Tuning a helical minibinder against an antibiotic biosynthesis monooxygenase

A methionine sits in the middle of this binding site, on a target helix, flanked by arginines in one direction and a beta strand in the other. The target is the antibiotic biosynthesis monooxygenase from Methanoculleus bourgensis, and the binder is an 89-residue minibinder.

Target sequence: MAEREPVYTTGIWLVNPGREEEFIAAWKEFAEWTSRLGGGSLEVLLLQDAEQPQRFVSVGPWKDVPAIRAWRSTPEFGAFMQRAKELCTGIHPAIMKPVVRIGERS

Starting binder: MKERVKEILEKLKNDDSELLEEIIDTLFPQLYFAMDDEQTTLFQKYMQGEVDPEEKKEVAKFAADVLLELIEEEDNEELISSIEELLNQ

The two are predicted to dock like this:
């Protein structure tokens, strides 16, 4: 099998009004753990909508779908999701492939 | 396309665990929000590889049932599209 480009998990998070700082803190702690699990080579982002502050978008790279499955099977993922259920009204997840990349690879 | 997705989810409950696993892998966080505590515990066992064959069938049934409910909601066109993409792979 040929090597494949990385895949990305994305999520649109709809946070309960007034719980945004709690969500940011929980996501950050989980993302720090996640980066240690994956080797920490690529940037993960949590973006807050400038006009709808309860709306967040997360983006994270993965080697492949099996790596995402392994991540989602961890107790740490489950604990974060239980916390997220307390803080959010919903999530719209996706797994995406990059179709355009602009910039230098170093 | 909603009706095609419904038909396929009904069929997947019992027969095509490979495709259902792909659906679960993509959409697990959204399924998580729709589940009660018992369903969540079972799905966590499934993701950890700790289920027996009977439990795996129960996971498939619950996942399909939850997705069928979610695609009836007005705000889930993105969910329908995601499932359609998996079906076209």
């Amino acid at each position: 099998m040929a090597e494949r480009e990385p895949v990305y998990t994305t999520g649109i998070w709809l946070v309960n009004p007034g719980r945004e700082e709690e969500f940011i803190a929980a996501w950050k702690e989980f993302a720090e753990w996640t980066s240690r699990l994956g080797g920490g080579s690529l940037e993960v982002l949590l973006l807050q909508d400038a006009e709808q502050p309860q709306r967040f978008v997360s983006v994270g790279p993965w080697k492949d779908v099996p790596a995402i499955r392994a991540w989602r099977s961890t107790p740490e993922f489950g604990a974060f999701m239980q916390r997220a259920k307390e803080l959010c009204t919903g999530i719209h997840p996706a797994i995406m492939k990059p179709v355009v990349r602009i910039g230098e690879r170093s | 396309m909603k009706e095609r997705v419904k038909e396929i989810l009904e069929k997947l409950k019992n027969d095509d665990s490979e495709l259902l696993e792909e659906i679960i892998d993509t959409l697990f966080p959204q399924l998580y929000f729709a589940m009660d505590d018992e369903q969540t515990t079972l799905f966590q066992k499934y993701m950890q590889g700790e289920v027996d064959p009977e439990e795996k069938k129960e996971v498939a049934k619950f996942a399909a049932d939850v997705l069928l409910e979610l695609i009836e909601e007005e705000d889930n066109e993105e969910l329908i599209s995601s499932i359609e993409e998996l079906l076209n792979q």

All structures and mutation effects here come from computational assessment of the interface, not from experiments.

That methionine is Met81, and the starting binder approaches it mainly with helix 2. The binder's Pro29, Tyr32 and Phe33 all rest against it, with Phe33 also lying along the target from Cys88 to Ile91. Earlier in the helix, binder Asp25 forms a salt bridge with target Arg69, and binder Phe28 leans on target Arg72 and Phe77. This design is the current lead until a variant improves on it.

1. Thr26Ser with Pro29Ile is computed to be about neutral, so neither mutation is kept. In helix 2, Ser26 loses the backbone hydrogen bond that threonine makes to target Arg72. Ile29 still touches target Ile91 and Pro93 but trades Arg72 and Met81 for Phe77. The binder's Asp25 salt bridge also goes, while its Tyr32 and Thr40 gain hydrogen bonds to target Lys85, so gains and losses may cancel.

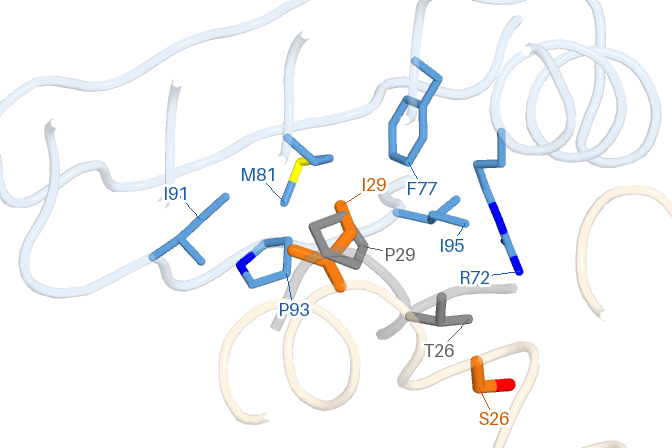
Pro29Ile and Thr26Ser, with old side chains in gray, new ones in orange, and target residues including Arg72, Phe77, Met81 and Pro93 in blue. Only one of the repeated predictions is pictured each time, with dashes for its possible hydrogen bonds; the text counts only contacts that most of the models share.

2. Leu27Val with Glu78Arg leaves predicted binding essentially unchanged, and the current lead stays. Leu27 in helix 2 only grazes target Pro93, so valine gives up little. In helix 5, Glu78 brushes target Ile12 and His92, whereas the longer arginine rests on Ala94. Both positions seem peripheral, and contacts elsewhere shift without a net benefit.

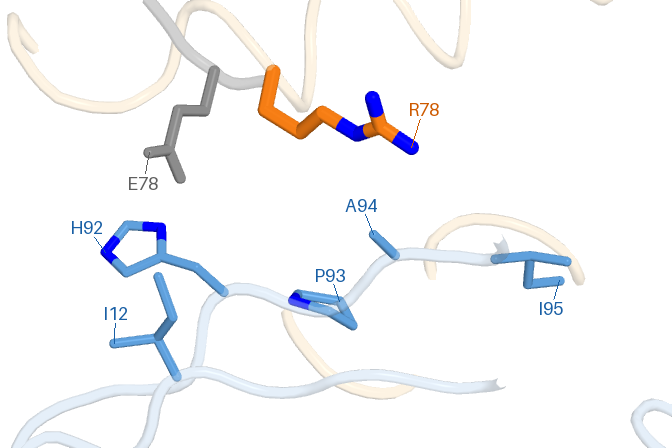
Glu78Arg beside target Ile12, His92, Pro93, Ala94 and Ile95.

3. Tyr32Arg with Glu78Lys is predicted to weaken binding and is dropped. Tyr32 in helix 2 lies against target Met81, Gln82 and Lys85 and hydrogen bonds to Gln82 and the Gly78 backbone. The variant cannot be placed reliably, so its contacts are unknown. Replacing an aromatic ring with a positive charge near target Lys85 is a plausible cause, though the charge reversal at binder position 78 may contribute.

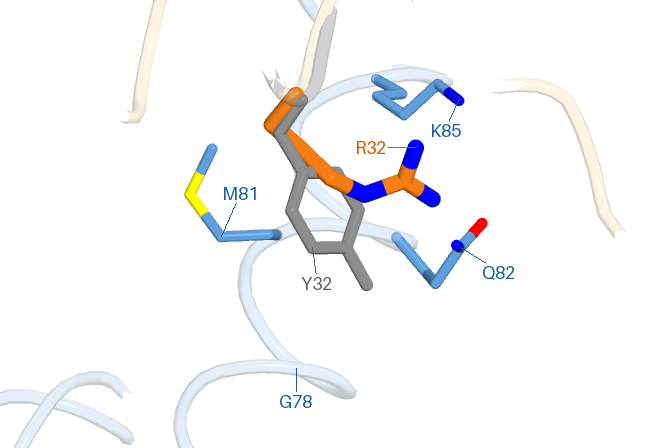
Tyr32Arg laid onto the current lead's pose, with target Gly78, Met81, Gln82 and Lys85.

4. Met35Lys is computed to be unfavorable, so methionine stays. This residue sits in the loop after helix 2 and hydrogen bonds to target Lys85 through its backbone, which lysine could also do in principle. With no dependable model of the new complex, the contacts do not explain the result, although repulsion between the lysines is possible.

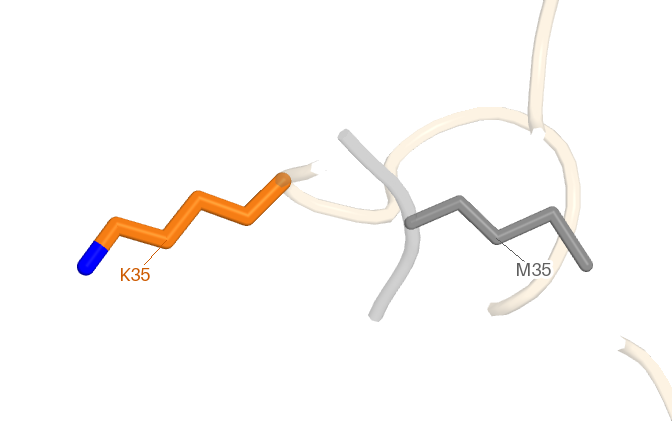
Met35Lys laid onto the current lead's pose, with no target residue close enough to draw.

5. Gln30Thr is predicted to strengthen binding, and this variant becomes the current lead. Glutamine at this helix 2 position simply rests against target Pro93. Threonine preserves that contact and adds a hydrogen bond to the backbone of target Ile91. A short side chain with a hydroxyl probably suits the strand because it can reach a backbone group with little flexibility to lose.

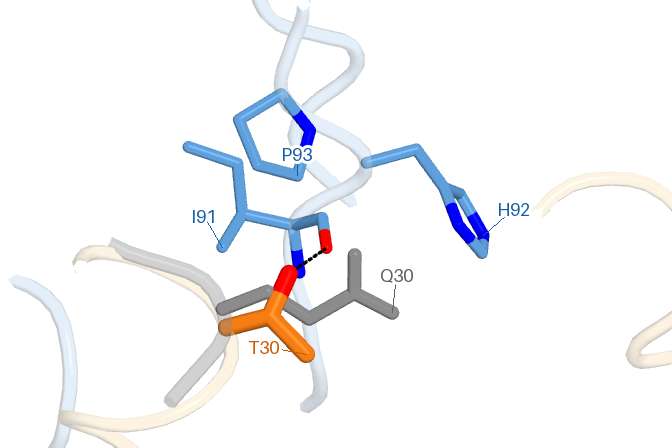
Gln30Thr next to target Ile91, His92 and Pro93.

6. Asp36Asn with Met47Leu is computed to be strongly unfavorable, and the pair is discarded. In the current lead, the binder's loop residue Asp36 has no lasting target contact, while Met47 in helix 3 touches target Arg69, Arg72 and Ser73 and makes a backbone hydrogen bond to Ser73. The variant has no trustworthy bound arrangement. Losing a negative charge near a basic site could matter, as could losing methionine's reach, but the effects cannot be separated here.

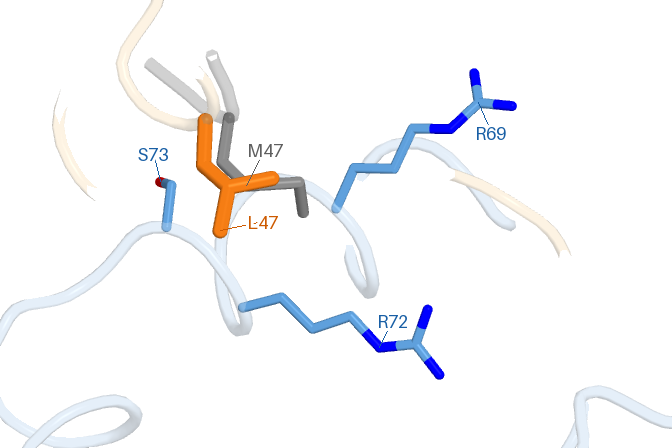
Met47Leu with target Arg69, Arg72 and Ser73.

7. Tyr32Trp is computed to be favorable and joins Thr30 in the current lead. Tryptophan gives up tyrosine's hydrogen bond to the target Gly78 backbone, keeps one to Gln82, and spreads over Phe77, Gly78, Met81 and Lys85. The larger ring likely covers this target helix better while still offering a hydrogen bond donor. Binder Gln44 also gains contact with target Ser73 and hydrogen bonds to the backbone of Arg72 and Thr74.

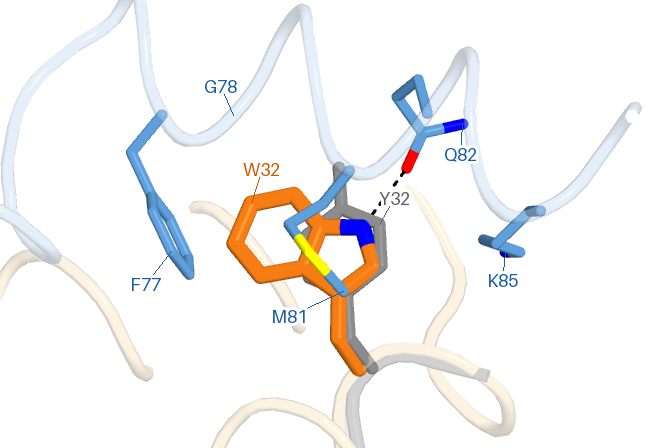
Tyr32Trp among target Phe77, Gly78, Met81, Gln82 and Lys85.

8. Together, Asp25Leu and Glu69Ser are predicted to strengthen binding, and both are carried forward. Asp25 touches target Val65 and pairs with the charge of Arg69. Leucine instead lies against target Arg69 and Ile95, retaining the backbone hydrogen bond to Arg72. Arginine has a hydrocarbon stem, so nonpolar packing may be worth more here than the salt bridge. Binder position 69, in helix 4, has no stable target contact before or after, which makes Leu25 the likelier contributor, but neither mutation is tested alone.

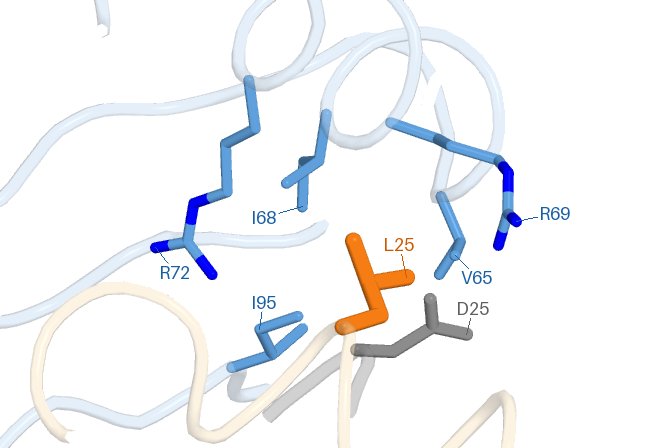
Asp25Leu with target Val65, Ile68, Arg69, Arg72 and Ile95.

9. The reversal Trp32Tyr is predicted to weaken binding greatly, so tryptophan remains. Tyrosine still meets target Gly78 and Met81, but in this background it lacks the hydrogen bond to Gln82. Binder Phe33 also loses target Thr89, and binder Gln44 loses its bond to the target Thr74 backbone. Read alongside variant 7, this suggests that the indole helps seat other parts of the interface as well as making its own contacts.

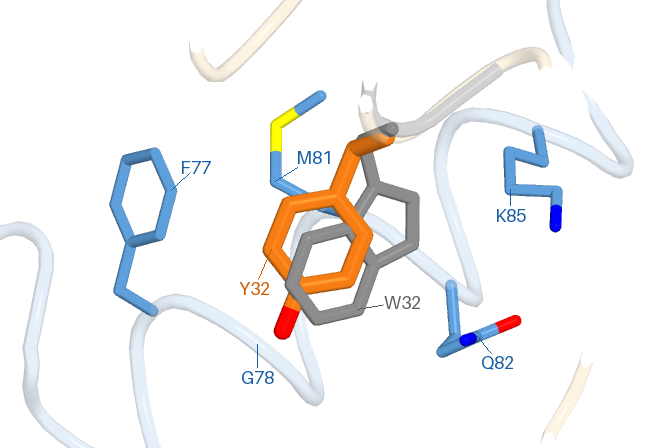
Trp32Tyr beside target Phe77, Gly78, Met81, Gln82 and Lys85.

10. For Phe28Val, the computed effect is strongly unfavorable, and the current lead is unchanged. The phenyl ring on helix 2 spans target Arg72 and Phe77, whereas valine reaches only Phe77. Despite some added packing by binder Trp32 and Phe33, Leu25 leaves target Ile95, Thr30 loses its bond to target Ile91, and Phe33 leaves target Thr89. In this background, the smaller side chain seems to alter how the whole helix sits.

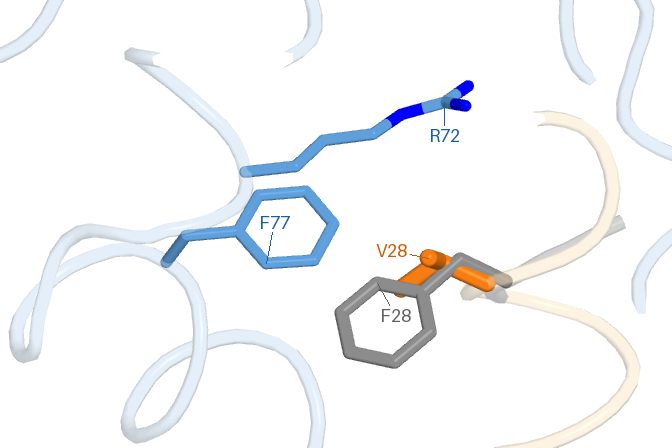
Phe28Val with target Arg72 and Phe77.

11. Phe28Val combined with Met47Leu is computed to be favorable, and both enter the current lead. Val28 now touches target Arg72 rather than Phe77, and Leu47 keeps target Ser73 but releases Arg69. That arginine gains a salt bridge from binder Glu22 and a hydrogen bond from binder Thr26, while binder Pro29 trades target Ile91 for Phe77. Binder Leu25 loses its contacts with target Arg72 and Ile95. Each mutation has appeared in a variant with much weaker predicted binding, Phe28Val alone and Met47Leu with Asp36Asn. A reasonable inference is that shortening both side chains lets the binder settle in a way that trimming position 28 alone does not.

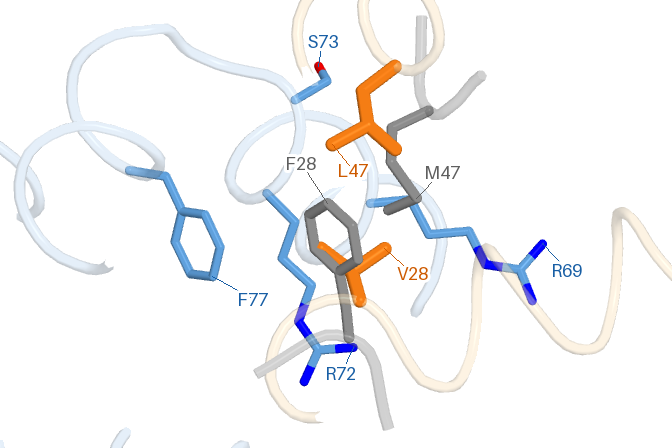
Met47Leu and Phe28Val with target Arg69, Arg72, Ser73 and Phe77.

12. Thr40Trp is predicted to weaken binding and is not kept. Thr40 in helix 3 only skims target Gln82 and Lys85. Tryptophan makes fuller contact with Gln82, but binder Trp32 loses its hydrogen bond to that residue, and binder Gln48 shifts from target Pro75 to the Ser73 backbone. The added bulk may disturb a more useful interaction than the one it supplies.

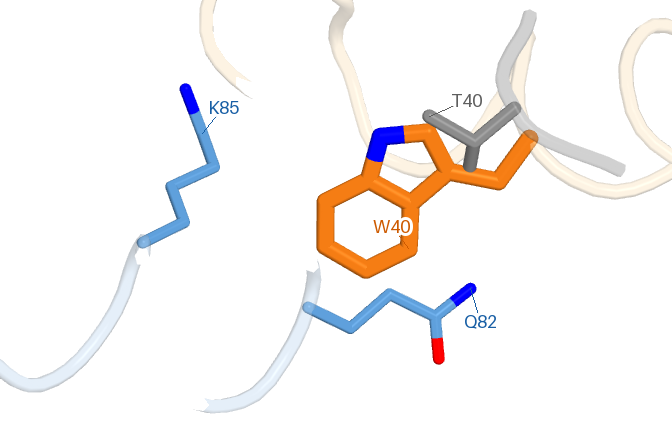
Thr40Trp near target Gln82 and Lys85.

13. With Asp36Tyr and Thr40Asp, predicted binding falls sharply, and both are rejected. Tyr36 loses aspartate's faint contact with target Lys85, while Asp40 touches and hydrogen bonds to target Gln82. Farther away, binder Glu22 and Thr26 let go of target Arg69, and binder Pro29 leaves target Met81. These losses probably outweigh the local gain, though neither mutation can be blamed individually.

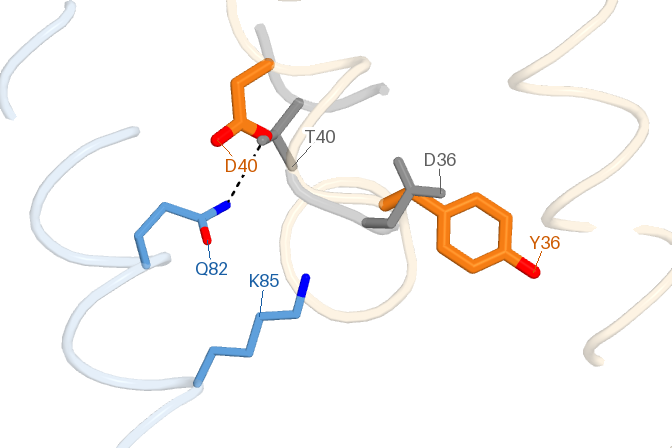
Thr40Asp and Asp36Tyr with target Gln82 and Lys85.

14. Glu22Asp plus Leu25Phe, both in helix 2, is computed to be unfavorable, so the current lead stands. Asp22 preserves the salt bridge to target Arg69, and Phe25 still lies against that arginine while adding a backbone hydrogen bond to Arg72. However, binder Thr26 loses its bond to target Arg69, and binder Pro29 and Phe33 lose target Phe77 and Thr89, respectively. A shorter acid beside a bulkier ring may hold the arginine in a less useful position.

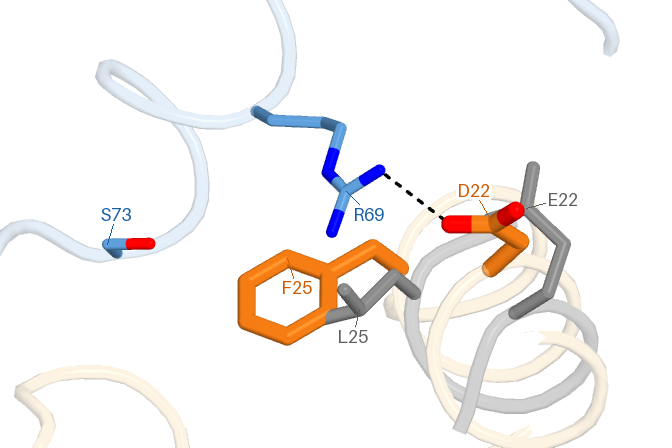
Leu25Phe and Glu22Asp with target Arg69 and Ser73.

15. Phe33Ala with Leu47Tyr is predicted to weaken binding severely and is set aside. In the current lead, Phe33 nestles among target Met81, Lys85 and the stretch from Cys88 to Ile91, while Leu47 touches target Ser73. No convincing complex emerges for the variant. Alanine cannot fill the ring's space between helix and strand, which is the likely problem, but a bulky tyrosine at binder position 47 could add to it.

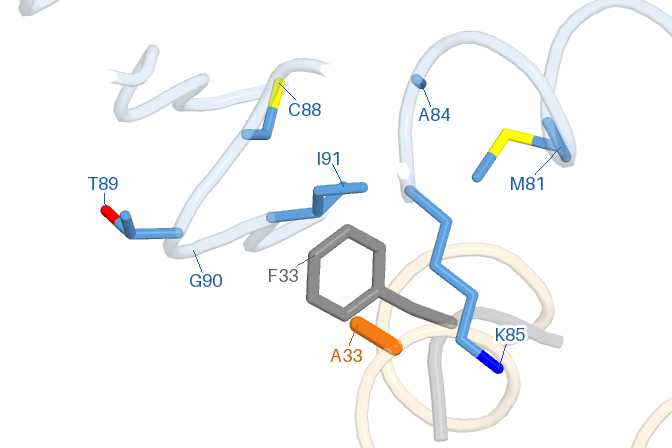
Phe33Ala with target Met81, Ala84, Lys85 and Cys88 through Ile91.

16. Leu25Val is computed to be highly unfavorable, and leucine is retained. Both side chains touch target Arg69, so the local contact does not explain such a large effect. Elsewhere, some packing is gained, but binder Pro29, Phe33 and Asp37 lose their respective contacts with target Phe77, Thr89 and Gln82. Valine is shorter, beta-branched and less suited to a helix, which may change how helix 2 sits.

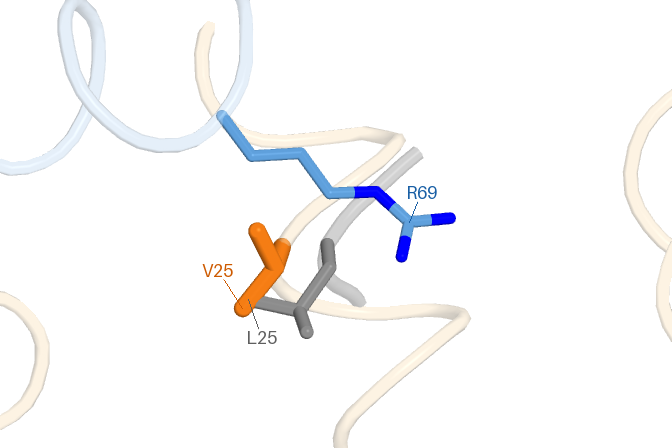
Leu25Val beside target Arg69.

The best design overall is variant 11, which carries Asp25Leu, Phe28Val, Gln30Thr, Tyr32Trp, Met47Leu and Glu69Ser. It is predicted to bind far more strongly than the starting design, and its interface is modelled with confidence.

Final binder: MKERVKEILEKLKNDDSELLEEIILTLVPTLWFAMDDEQTTLFQKYLQGEVDPEEKKEVAKFAADVLLSLIEEEDNEELISSIEELLNQ

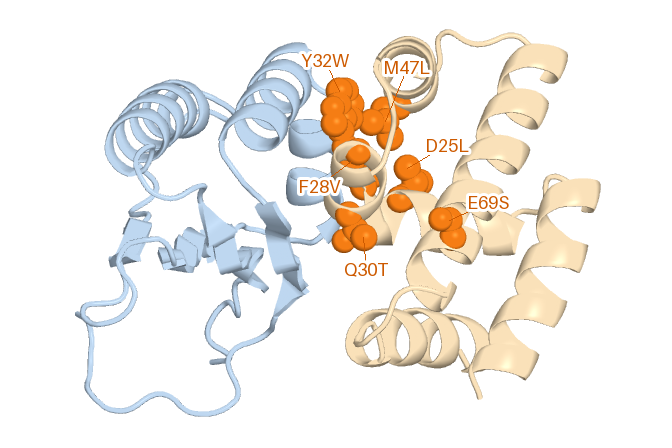
The whole final complex, with the target in pale blue, the binder in pale orange and the side chains that differ from the start as orange spheres.

The predictions favor a binder that surrounds target Met81 with rings from helix 2. Pro29 covers the surface from target Arg72 and Phe77 across to Pro93, Phe33 fills the space between the target's helix and strand, and Trp32 combines broad packing with a hydrogen bond to target Gln82. Tryptophan is preferred to tyrosine in both directions of the swap. Threonine is favored over glutamine at binder position 30, although its bond to the target strand is not among the final design's steady contacts.

Around target Arg69, the favored arrangement mixes polar and nonpolar partners: a salt bridge from binder Glu22, a hydrogen bond from Thr26 and packing from Leu25. The binder's Val28 and Leu47, against target Arg72 and Ser73, are best treated as a pair. Beyond helix 2, the backbone of binder Met35 bonds to target Lys85, while binder Asp37, Gln44 and Gln48 meet target Gln82, Ser73 and Pro75, respectively.

On the binder, the predictions argue against valine at 25, valine at 28 while Met47 remains, lysine at 35 and tryptophan at 40. With less certainty, because these mutations come in pairs, they also discourage arginine at 32, alanine at 33 with tyrosine at 47, Asp22 with Phe25, and replacing Asp36. Extra contacts with target Gln82 from position 40 bring no predicted gain in either variant that adds them, so the predictions favor leaving a small threonine there.